Side-chain changes in an antibody Fv directed at a Colletotrichum cyanovirin-N domain-containing protein

Target, a cyanovirin-N domain-containing protein from Colletotrichum: MKVSAVLALFATSAIATEFGKTCRDEHIDANTDVLTAKCDTGDGKGTLLDTSLNLNDCFGFQNNQIQYANQGHFGDVCKDCFSYRLPDPIYEIFGVFRVWMNCTCNGSPTESAINLDKTPISNKFGTLSCARG

Starting Fv, heavy and light variable domains: VH: QVQLVQSGAEVKKPGASVKVSCKASGYSILHDAMNWVRQAPGQGLEWMGWIVSIINMTNYAQKVQGRVTMTADTSTSTAYMDLRSLRSDDTAVYYCARTDLRDKDGAMAVWGQGTTVTVSS VL: DIVMTQTPLSLSVTPGQPASISCKSSQSLVDDNGDDLLYWYLQKPGQPPQLLIYKASNRNSGVPDRFSGSGSGTDFTLKISRVEAEDVGIYYCMQTWGVPYTFGQGTKVEIK

Modelled complex:
């Protein structure tokens, strides 16, 4: 088995961009909205890279929801963001967890939540990105 | 300082329903996965499920699937567990137990005092 | 369901002596972060369970350092270096790797 062939298949991620499957130790800095994590480079040796992604480049806030938007600056109205993991309701028997983010937006008494593993955020050879394409 | 206070003991007949409440004091349940765990007399602990109220997500143990509904009222910081079609083997102490999603440790760190439910004919 | 097997099921200990409890899972409890999703609880007589150890080896805040957890994968151990009177009760291991979350049968620890 060649490592390059495995990396290429995995890196294309045509099925899902679920970065939580290939990254660990994710953390959101509530002051900067920067997501940090250690992500698998896909080299077949288990090499992890420290990576960061400013979530203001990935999300805006519209229709009372956090949504994907290039340069959306959701942090203008969403505060106190943090990440956590919950079992995936479809794949829970395989120990699959999804990465979620909660924030307080527009001073709402309730938090806004989004499944980050269901967004364009992806691990591209150890680097987090939310660019489509 | 953080406490979970549960409703009082209940005696029920087979076929009835019971609804146990669990009120959080000293914090908001918005950041919780609220677990429900039961313990039959002289037996071990059995996890029944959890609710994450902010995303309206529940996860139930297969053994109670179809008979249980877990809900939360964030305005009163109160979680509820409703168990229907009661059987004698549902006789147990029912606990609520909090996992703080922000801690990332996954632990049930804060427990209610327990609610005894007795199902007898 | 993931089966959690504790041994022994009962343990009688002279005060000041060590105690050791084994917990074995029917499959690996390692998650995507490399953490073992294994927890230890103590249920003292007449009380709800209380958290002792999270993720196999981390003591919860306020838990005395005579309690330690070790192991990985499928085999885990809780050790009490010197048992005291307040340590009596039933000890449970629990996993959160998969739903349903499951507990071991419990180990009753008594003073001589």
């Amino acid at each position: 088995m060649k490592v390059s062939a495995v990396l290429a298949l995995f890196a294309t991620s045509a099925i899902a961009t679920e970065f939580g499957k290939t990254c660990r130790d994710e953390h959101i800095d509530a002051n900067t909205d920067v997501l940090t994590a250690k992500c698998d480079t896909g080299d077949g040796k288990g090499t992890l890279l420290d990576t960061s992604l400013n979530l203001n480049d990935c999300f805006g806030f519209q229709n009372n929801q956090i949504q994907y938007a290039n340069q959306g600056h959701f942090g203008d109205v969403c505060k106190d963001c943090f990440s956590y993991r919950l079992p995936d309701p479809i794949y829970e028997i395989f120990g699959v967890f999804r990465v979620w983010m909660n924030c307080t937006c527009n001073g709402s008494p309730t938090e806004s939540a989004i499944n980050l593993d269901k967004t364009p955020i992806s691990n591209k050879f150890g680097t987090l990105s939310c660019a489509r394409g | 300082q953080v406490q979970l206070v549960q409703s009082g003991a209940e005696v029920k007949k087979p076929g009835a329903s019971v609804k146990v409440s669990c009120k959080a004091s000293g914090y908001s349940i918005l950041h919780d996965a609220m677990n429900w765990v039961r313990q039959a007399p002289g037996q071990g602990l059995e996890w029944m499920g959890w609710i994450v109220s902010i995303i309206n997500m529940t996860n139930y143990a297969q053994k109670v699937q179809g008979r249980v509904t877990m809900t939360a009222d964030t305005s009163t910081s109160t979680a509820y567990m409703d168990l229907r079609s009661l059987r004698s083997d549902d006789t147990a102490v029912y606990y609520c137990a909090r996992t703080d999603l922000r801690d990332k440790d996954g632990a049930m760190a804060v427990w209610g005092q327990g609610t005894t439910v007795t199902v007898s004919s | 369901d993931i089966v959690m097997t504790q041994t022994p099921l009962s343990l009688s200990v002279t005060p000041g002596q060590p105690a050791s409890i084994s917990c074995k899972s029917s499959q690996s409890l390692v998650d995507d972060n490399g953490d073992d999703l294994l927890y230890w609880y103590l249920q003292k007589p007449g009380q709800p369970p209380q958290l002792l150890i999270y993720k196999a080896s981390n003591r919860n805040s306020g838990v005395p350092d005579r309690f330690s957890g070790s192991g990985s994968g499928t085999d885990f151990t809780l050790k009490i270096s010197r048992v005291e009177a307040e340590d009596v009760g039933i000890y449970y291991c629990m996993q959160t790797w998969g739903v349903p979350y499951t507990f071991g049968q419990g180990t009753k620890v008594e003073i001589k």

Residues are numbered sequentially along each chain, not by an antibody scheme. The site has three parts. A strand surface bearing target F82, Y84, L86, W100 and E111 meets the heavy-chain CDRs. The target loop from P87 to F97, largely hydrophobic but including acidic E92, mainly faces light-chain CDR-L3. The polar target segment from G20 to H27 lies beside CDR-L1 and heavy-chain K104. None of these binders has been made or assayed; all structures and binding effects are predictions.

Round 1. In comparison to the starting design, the binder carrying heavy-chain I55N and L101Y shows a large loss of predicted affinity. Originally, I55 in CDR-H2 rests on target W100, and L101 in CDR-H3 on target Y84. The variant cannot be placed reliably. A polar amide may suit the tryptophan poorly, or the added ring may crowd Y84, but the effects are not separable.

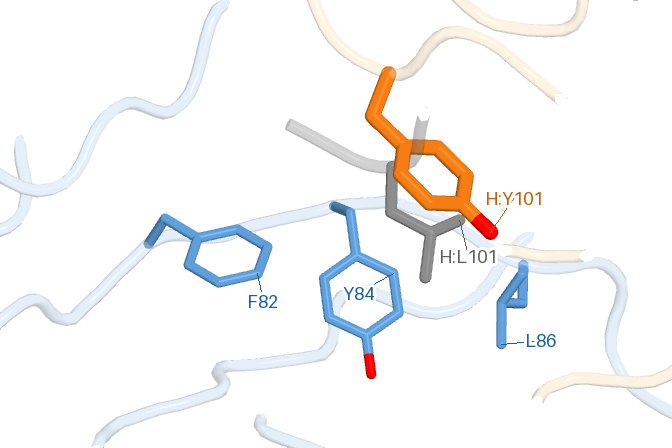
Heavy-chain L101Y, laid onto the earlier pose, with the old side chain gray, the new one orange and target F82, Y84 and L86 blue. The close-ups each come from a single predicted structure, whose polar contacts are dashed; the text follows the consensus of the predictions, so the two can differ.

Round 2. The light-chain Y101W variant is computed to bind far worse than the running best, still the starting design. Y101 in CDR-L3 only grazes target P87, and no dependable pose emerges with tryptophan. So marginal a contact does not explain the loss, although the larger ring might disturb neighbouring binder loops.

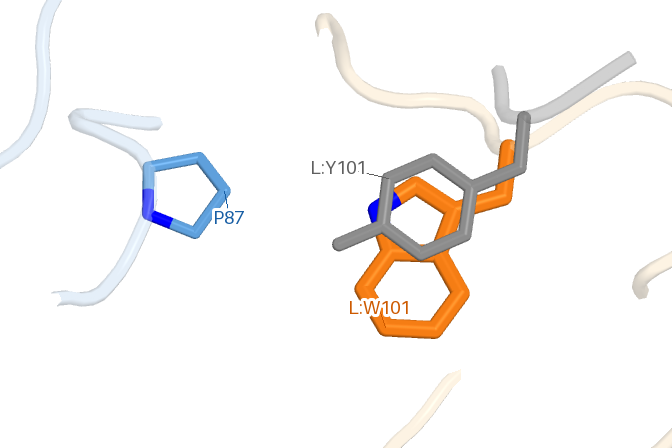
Light-chain Y101W beside target P87.

Round 3. Carrying light-chain D32I, the binder is predicted to bind better and becomes the running best. The CDR-L1 aspartate only brushes target G20, K21, R24 and R85, whereas isoleucine packs against K21. Despite the basic surroundings, nonpolar contact may be worth more than an unpaired charge. Elsewhere, heavy-chain I54 gains target N102, heavy-chain H31 loses its hydrogen bond and packing with target E111, and light-chain L37 leaves target F97.

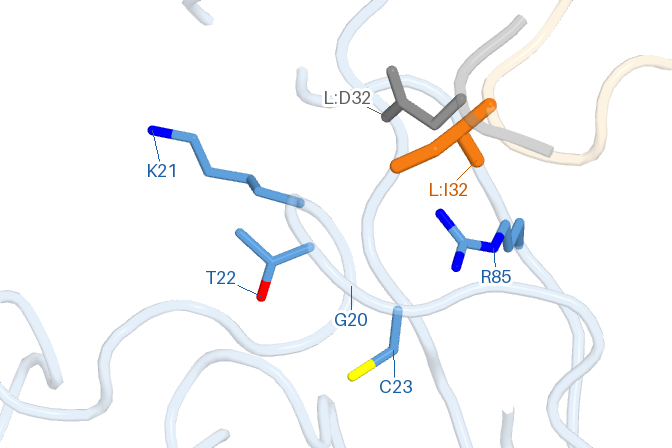
Light-chain D32I with target G20, K21, T22, C23 and R85.

Round 4. According to the prediction, heavy-chain K104R makes the binder about as good at holding the target as before. Lysine hydrogen-bonds to target S83 and the backbone of target E26. Arginine keeps both bonds and also reaches the S83 backbone, without evident benefit. Either long, basic donor appears adequate, and lysine stays.

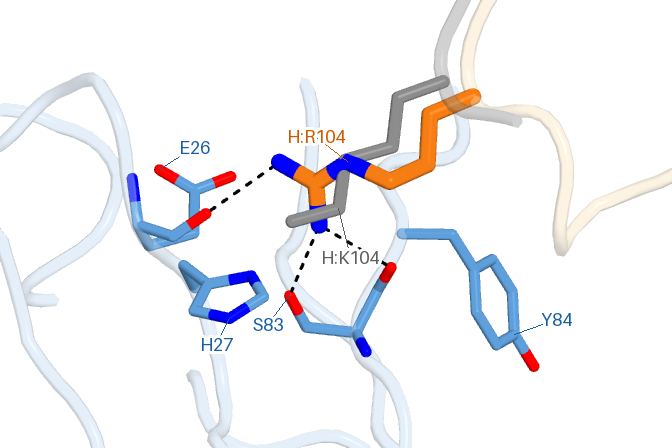
Heavy-chain K104R with target E26, H27, S83 and Y84.

Round 5. When light-chain W97M and P100R are introduced into the running best, modelled binding improves, and both are kept. W97 lies against target F94 and G95, while methionine only skims target F97. P100 has no consistent partner, but arginine forms a salt bridge with target E92. That charge pair plausibly outweighs the losses, which include the heavy-chain N59 hydrogen bond to E92 and light-chain I32 packing against target K21. Neither change is assessed alone, however.

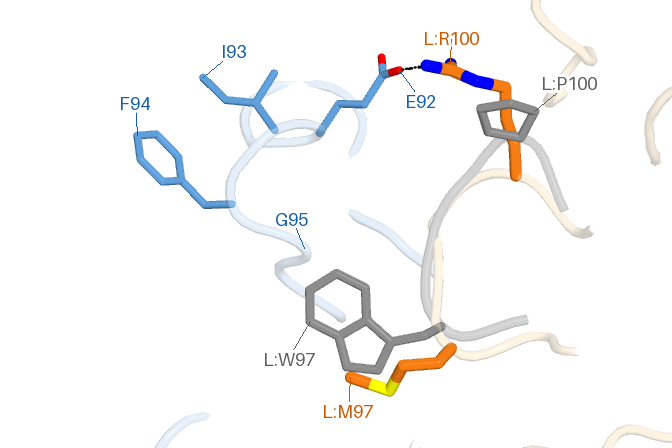
Light-chain W97M and P100R with target E92, I93, F94 and G95.

Round 6. As a variant of the running best, heavy-chain L101V is predicted to be a weaker binder and is dropped. Valine still touches target Y84, but other contacts shift: heavy-chain W50 loses target L86, heavy-chain I54 loses target N102, and heavy-chain L30 moves from target E111 to T110. The shorter, β-branched side chain may reach Y84 only by reseating the heavy chain.

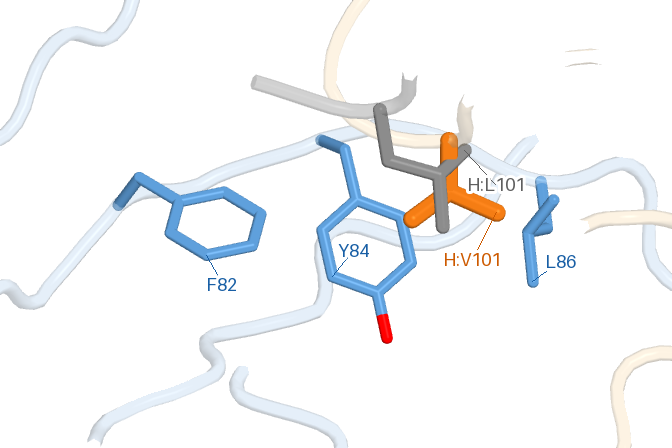
Heavy-chain L101V with target F82, Y84 and L86.

Round 7. Compared with the running best, the binder carrying heavy-chain L101Y and light-chain N33A shows a steep fall in computed affinity. The leucine contacts target Y84, and the asparagine hydrogen-bonds to the backbone of target D25. Tyrosine adds bulk and alanine has no side-chain donor, so either could be responsible. Without a trustworthy pose, the new contacts are unknown.

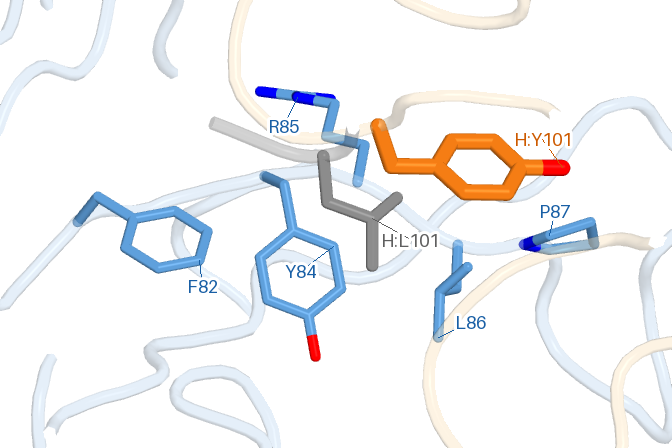
Heavy-chain L101Y among target F82, Y84, R85, L86 and P87.

Round 8. The variant with heavy-chain V52Y and R102Y is set against the running best, and its predicted binding is far worse. V52 in CDR-H2 sits against target L86, and R102 in CDR-H3 against target F82. No reliable complex is obtained. A tyrosine may not fit the space that valine fills, though an effect at position 102 cannot be excluded.

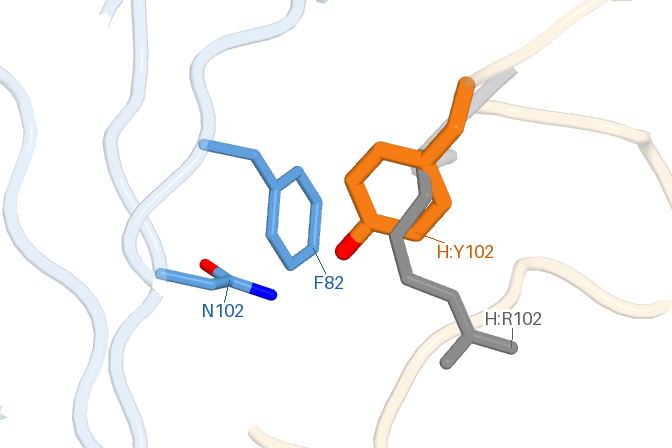
Heavy-chain R102Y, superposed on the earlier pose, with target F82 and N102.

Round 9. Carrying heavy-chain L101R and light-chain I32F, the binder is expected to bind far worse than the running best. Arginine keeps the contact with target Y84. Phenylalanine replaces glancing contacts with packing against target R85 and F97, and its backbone bonds to that of target D25. However, heavy-chain H31, I54 and K104 lose contacts with target F82, N102 and S83, respectively. A charge on the hydrophobic strand surface may be costly, or the new ring may displace the Fv.

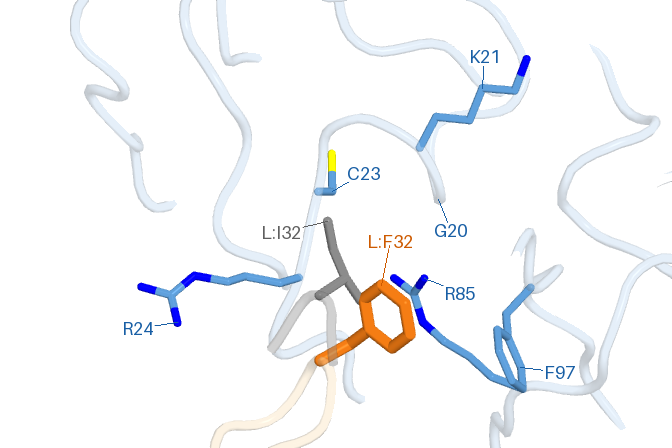
Light-chain I32F with target K21, R24, R85 and F97.

Round 10. According to the prediction, light-chain N33Y makes the binder much worse at holding the target. Tyrosine spreads over target R24, D25, E26 and R85 and hydrogen-bonds to the last two, but the asparagine's bond to the D25 backbone disappears. Packing also forms at target P89 and F94, while heavy-chain I54 leaves target N102. The added contacts seem not to compensate for a small, well-placed amide.

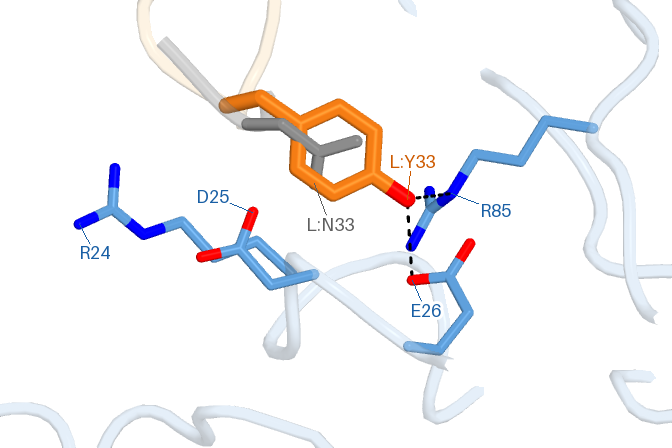
Light-chain N33Y with target R24, D25, E26 and R85.

Round 11. When heavy-chain V52L and M57F are introduced, modelled binding declines sharply. Position 52 switches from target L86 to Y84, and position 57 from target W100 to P87. Heavy-chain W50 loses P87, and heavy-chain L30 and H31 lose target E111 and F82, respectively. As in round 8, extra bulk in CDR-H2 may disrupt a close fit, but the change at position 52 is again not isolated.

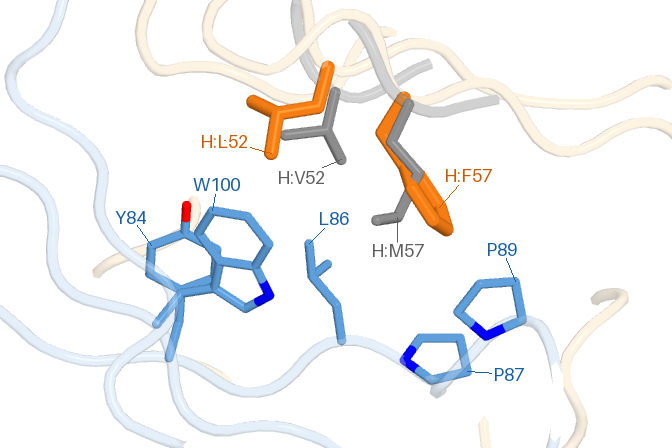
Heavy-chain V52L and M57F with target Y84, L86, P87, P89 and W100.

Round 12. As a variant of the running best, unchanged since round 5, light-chain G98W is a stronger binder in the model and is carried forward. Glycine scarcely reaches target F97, whereas tryptophan covers target E92, I93 and F94. Heavy-chain M57 and N59 also gain target P89, and light-chain framework residue I2 gains F94. The indole probably buries hydrophobic loop surface that glycine leaves exposed.

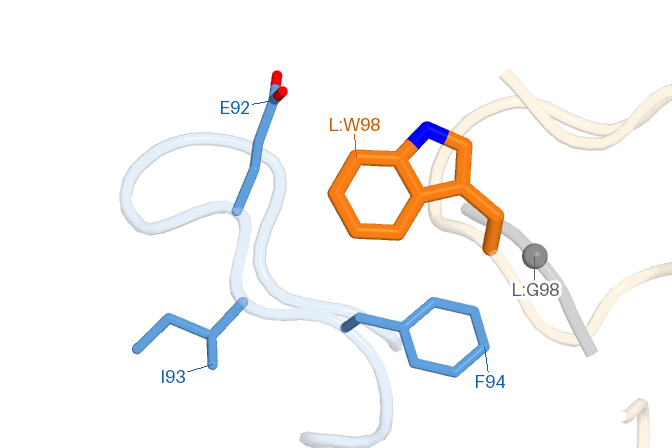
Light-chain G98W with target E92, I93 and F94.

Round 13. In comparison to the new running best, the binder carrying light-chain W98V shows a loss of predicted affinity. Valine retains target I93 but not E92 or F94. Heavy-chain W50 and N59 lose target L86 and P89, respectively, and light-chain I2 leaves F94. This suggests that the breadth of the ring matters beyond hydrophobicity alone, and tryptophan stays.

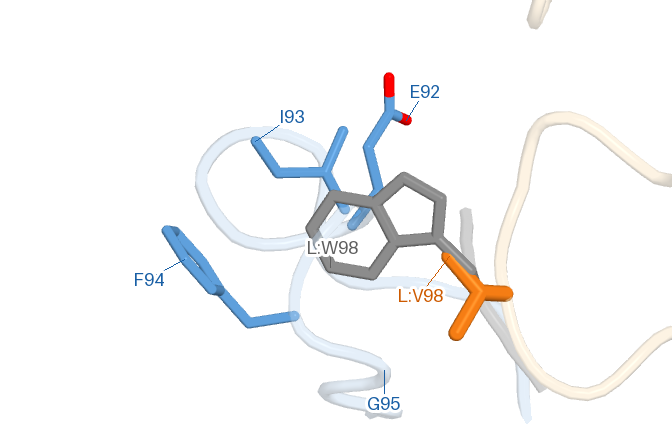
Light-chain W98V with target E92, I93, F94 and G95.

Round 14. The heavy-chain R102L variant is compared with the running best, and its computed binding is roughly equivalent. Both side chains lie against target F82, implying that arginine serves there through its aliphatic portion more than its charge. New contacts from heavy-chain I29 to target E111 and from the heavy-chain L30 backbone to target N102 bring no clear advantage. Arginine is retained.

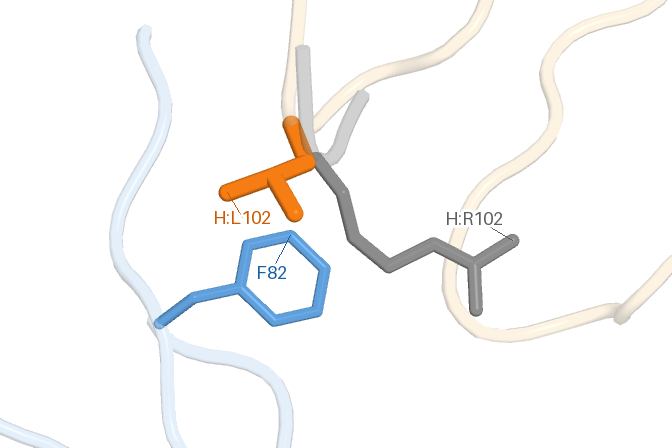
Heavy-chain R102L beside target F82.

Round 15. Carrying light-chain N33Y, now alongside light-chain W98, the binder is again predicted to bind far worse than the running best. Tyrosine contacts target R24, D25 and R85 and hydrogen-bonds to target E26 and R85. Lost are the bond to the D25 backbone, the bond from this residue's own backbone to R24, and heavy-chain I54 packing against target N102 and S112. The repeat suggests a poor local fit that the altered CDR-L3 cannot offset.

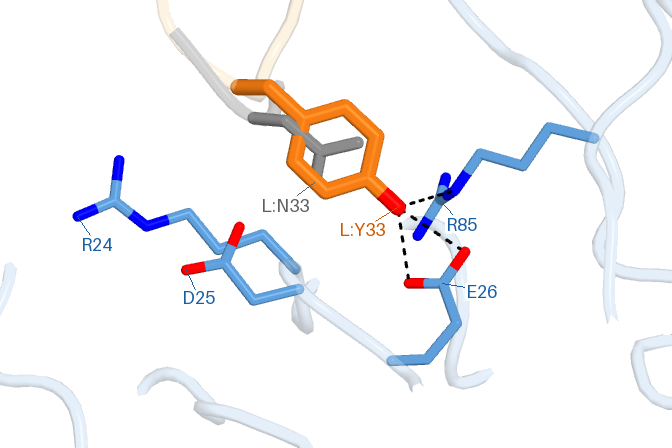
Light-chain N33Y beside target R24, D25, E26 and R85.

Round 16. According to the prediction, heavy-chain L30V and I55L together make the binder better at holding the target, and both join the running best. Position 30 in CDR-H1 still meets target E111, and position 55 still meets target W100, while heavy-chain W50 loses target L86. These contacts do not explain the gain, which may reflect a subtler match of shape at either position.

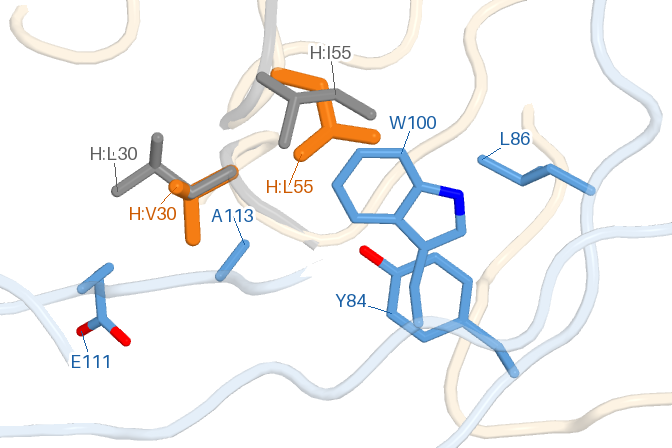
Heavy-chain L30V and I55L with target Y84, L86, W100, E111 and A113.

Round 17. When light-chain N33S and V99P are introduced, computed binding declines greatly, and neither is kept. Serine preserves its backbone bond to target R24 but makes no bond to the target D25 backbone. Proline gives up the valine's packing against target P87, P89 and E92. Heavy-chain H31 and I54 also lose target N102. Both changes remove interactions, so either may drive the decline.

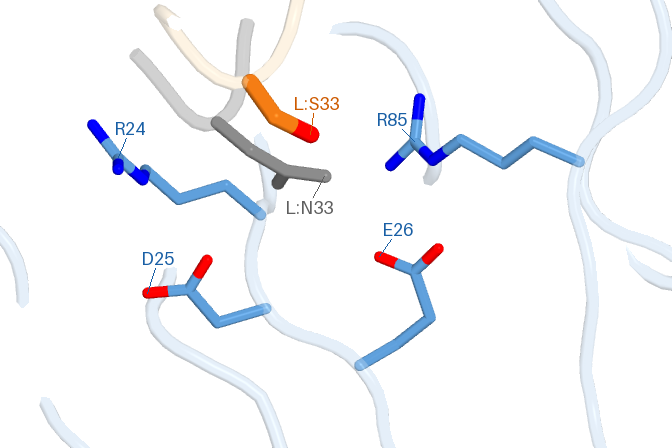
Light-chain N33S with target R24, D25, E26 and R85.

The best design overall is that of round 16, which carries heavy-chain L30V and I55L with light-chain D32I, W97M, G98W and P100R. It is predicted to bind far better than the start, and its interface is modelled with confidence.

Final Fv: VH: QVQLVQSGAEVKKPGASVKVSCKASGYSIVHDAMNWVRQAPGQGLEWMGWIVSILNMTNYAQKVQGRVTMTADTSTSTAYMDLRSLRSDDTAVYYCARTDLRDKDGAMAVWGQGTTVTVSS VL: DIVMTQTPLSLSVTPGQPASISCKSSQSLVDINGDDLLYWYLQKPGQPPQLLIYKASNRNSGVPDRFSGSGSGTDFTLKISRVEAEDVGIYYCMQTMWVRYTFGQGTKVEIK

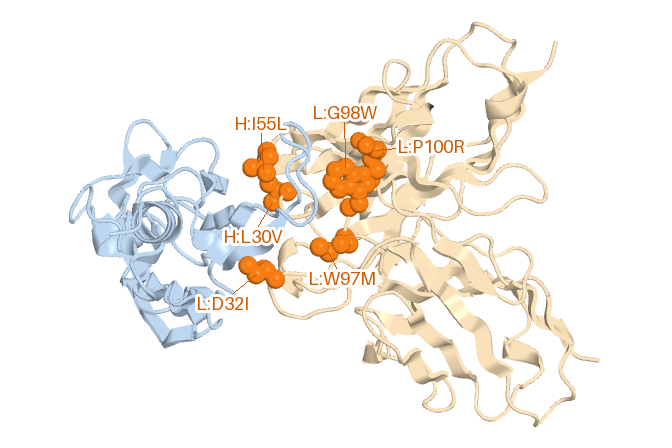
The final complex, with the target pale blue, the binder pale orange and side chains that differ from the start as orange spheres.

On the target's strands, the predictions favor closely fitted nonpolar side chains: heavy-chain L101 on target Y84, heavy-chain V52 on target L86, and heavy-chain L55 and M57 on target W100. Heavy-chain V30, H31 and I54 cover the area around target N102 and E111. Heavy-chain position 102 accepts arginine or leucine against target F82, and position 104 accepts lysine or arginine as a donor to target E26 and S83.

On the hydrophobic loop, they favor a broad aromatic at light-chain 98 over target E92 to F94, accompanied by light-chain M97 and V99 for packing and light-chain R100 opposite E92. On the polar segment, they favor isoleucine over aspartate at light-chain 32, near target K21, and asparagine at light-chain 33, bonded to the target D25 backbone.

The single changes to avoid are tyrosine at light-chain 33, tryptophan at light-chain 101, and shrinking heavy-chain L101 or light-chain W98 to valine. Paired changes also argue, less firmly, against bulk at heavy-chain 52, a polar residue at heavy-chain 55, a ring or charge at heavy-chain 101, a shorter residue at light-chain 33 and proline at light-chain 99. Additional contacts alone do not ensure stronger predicted binding.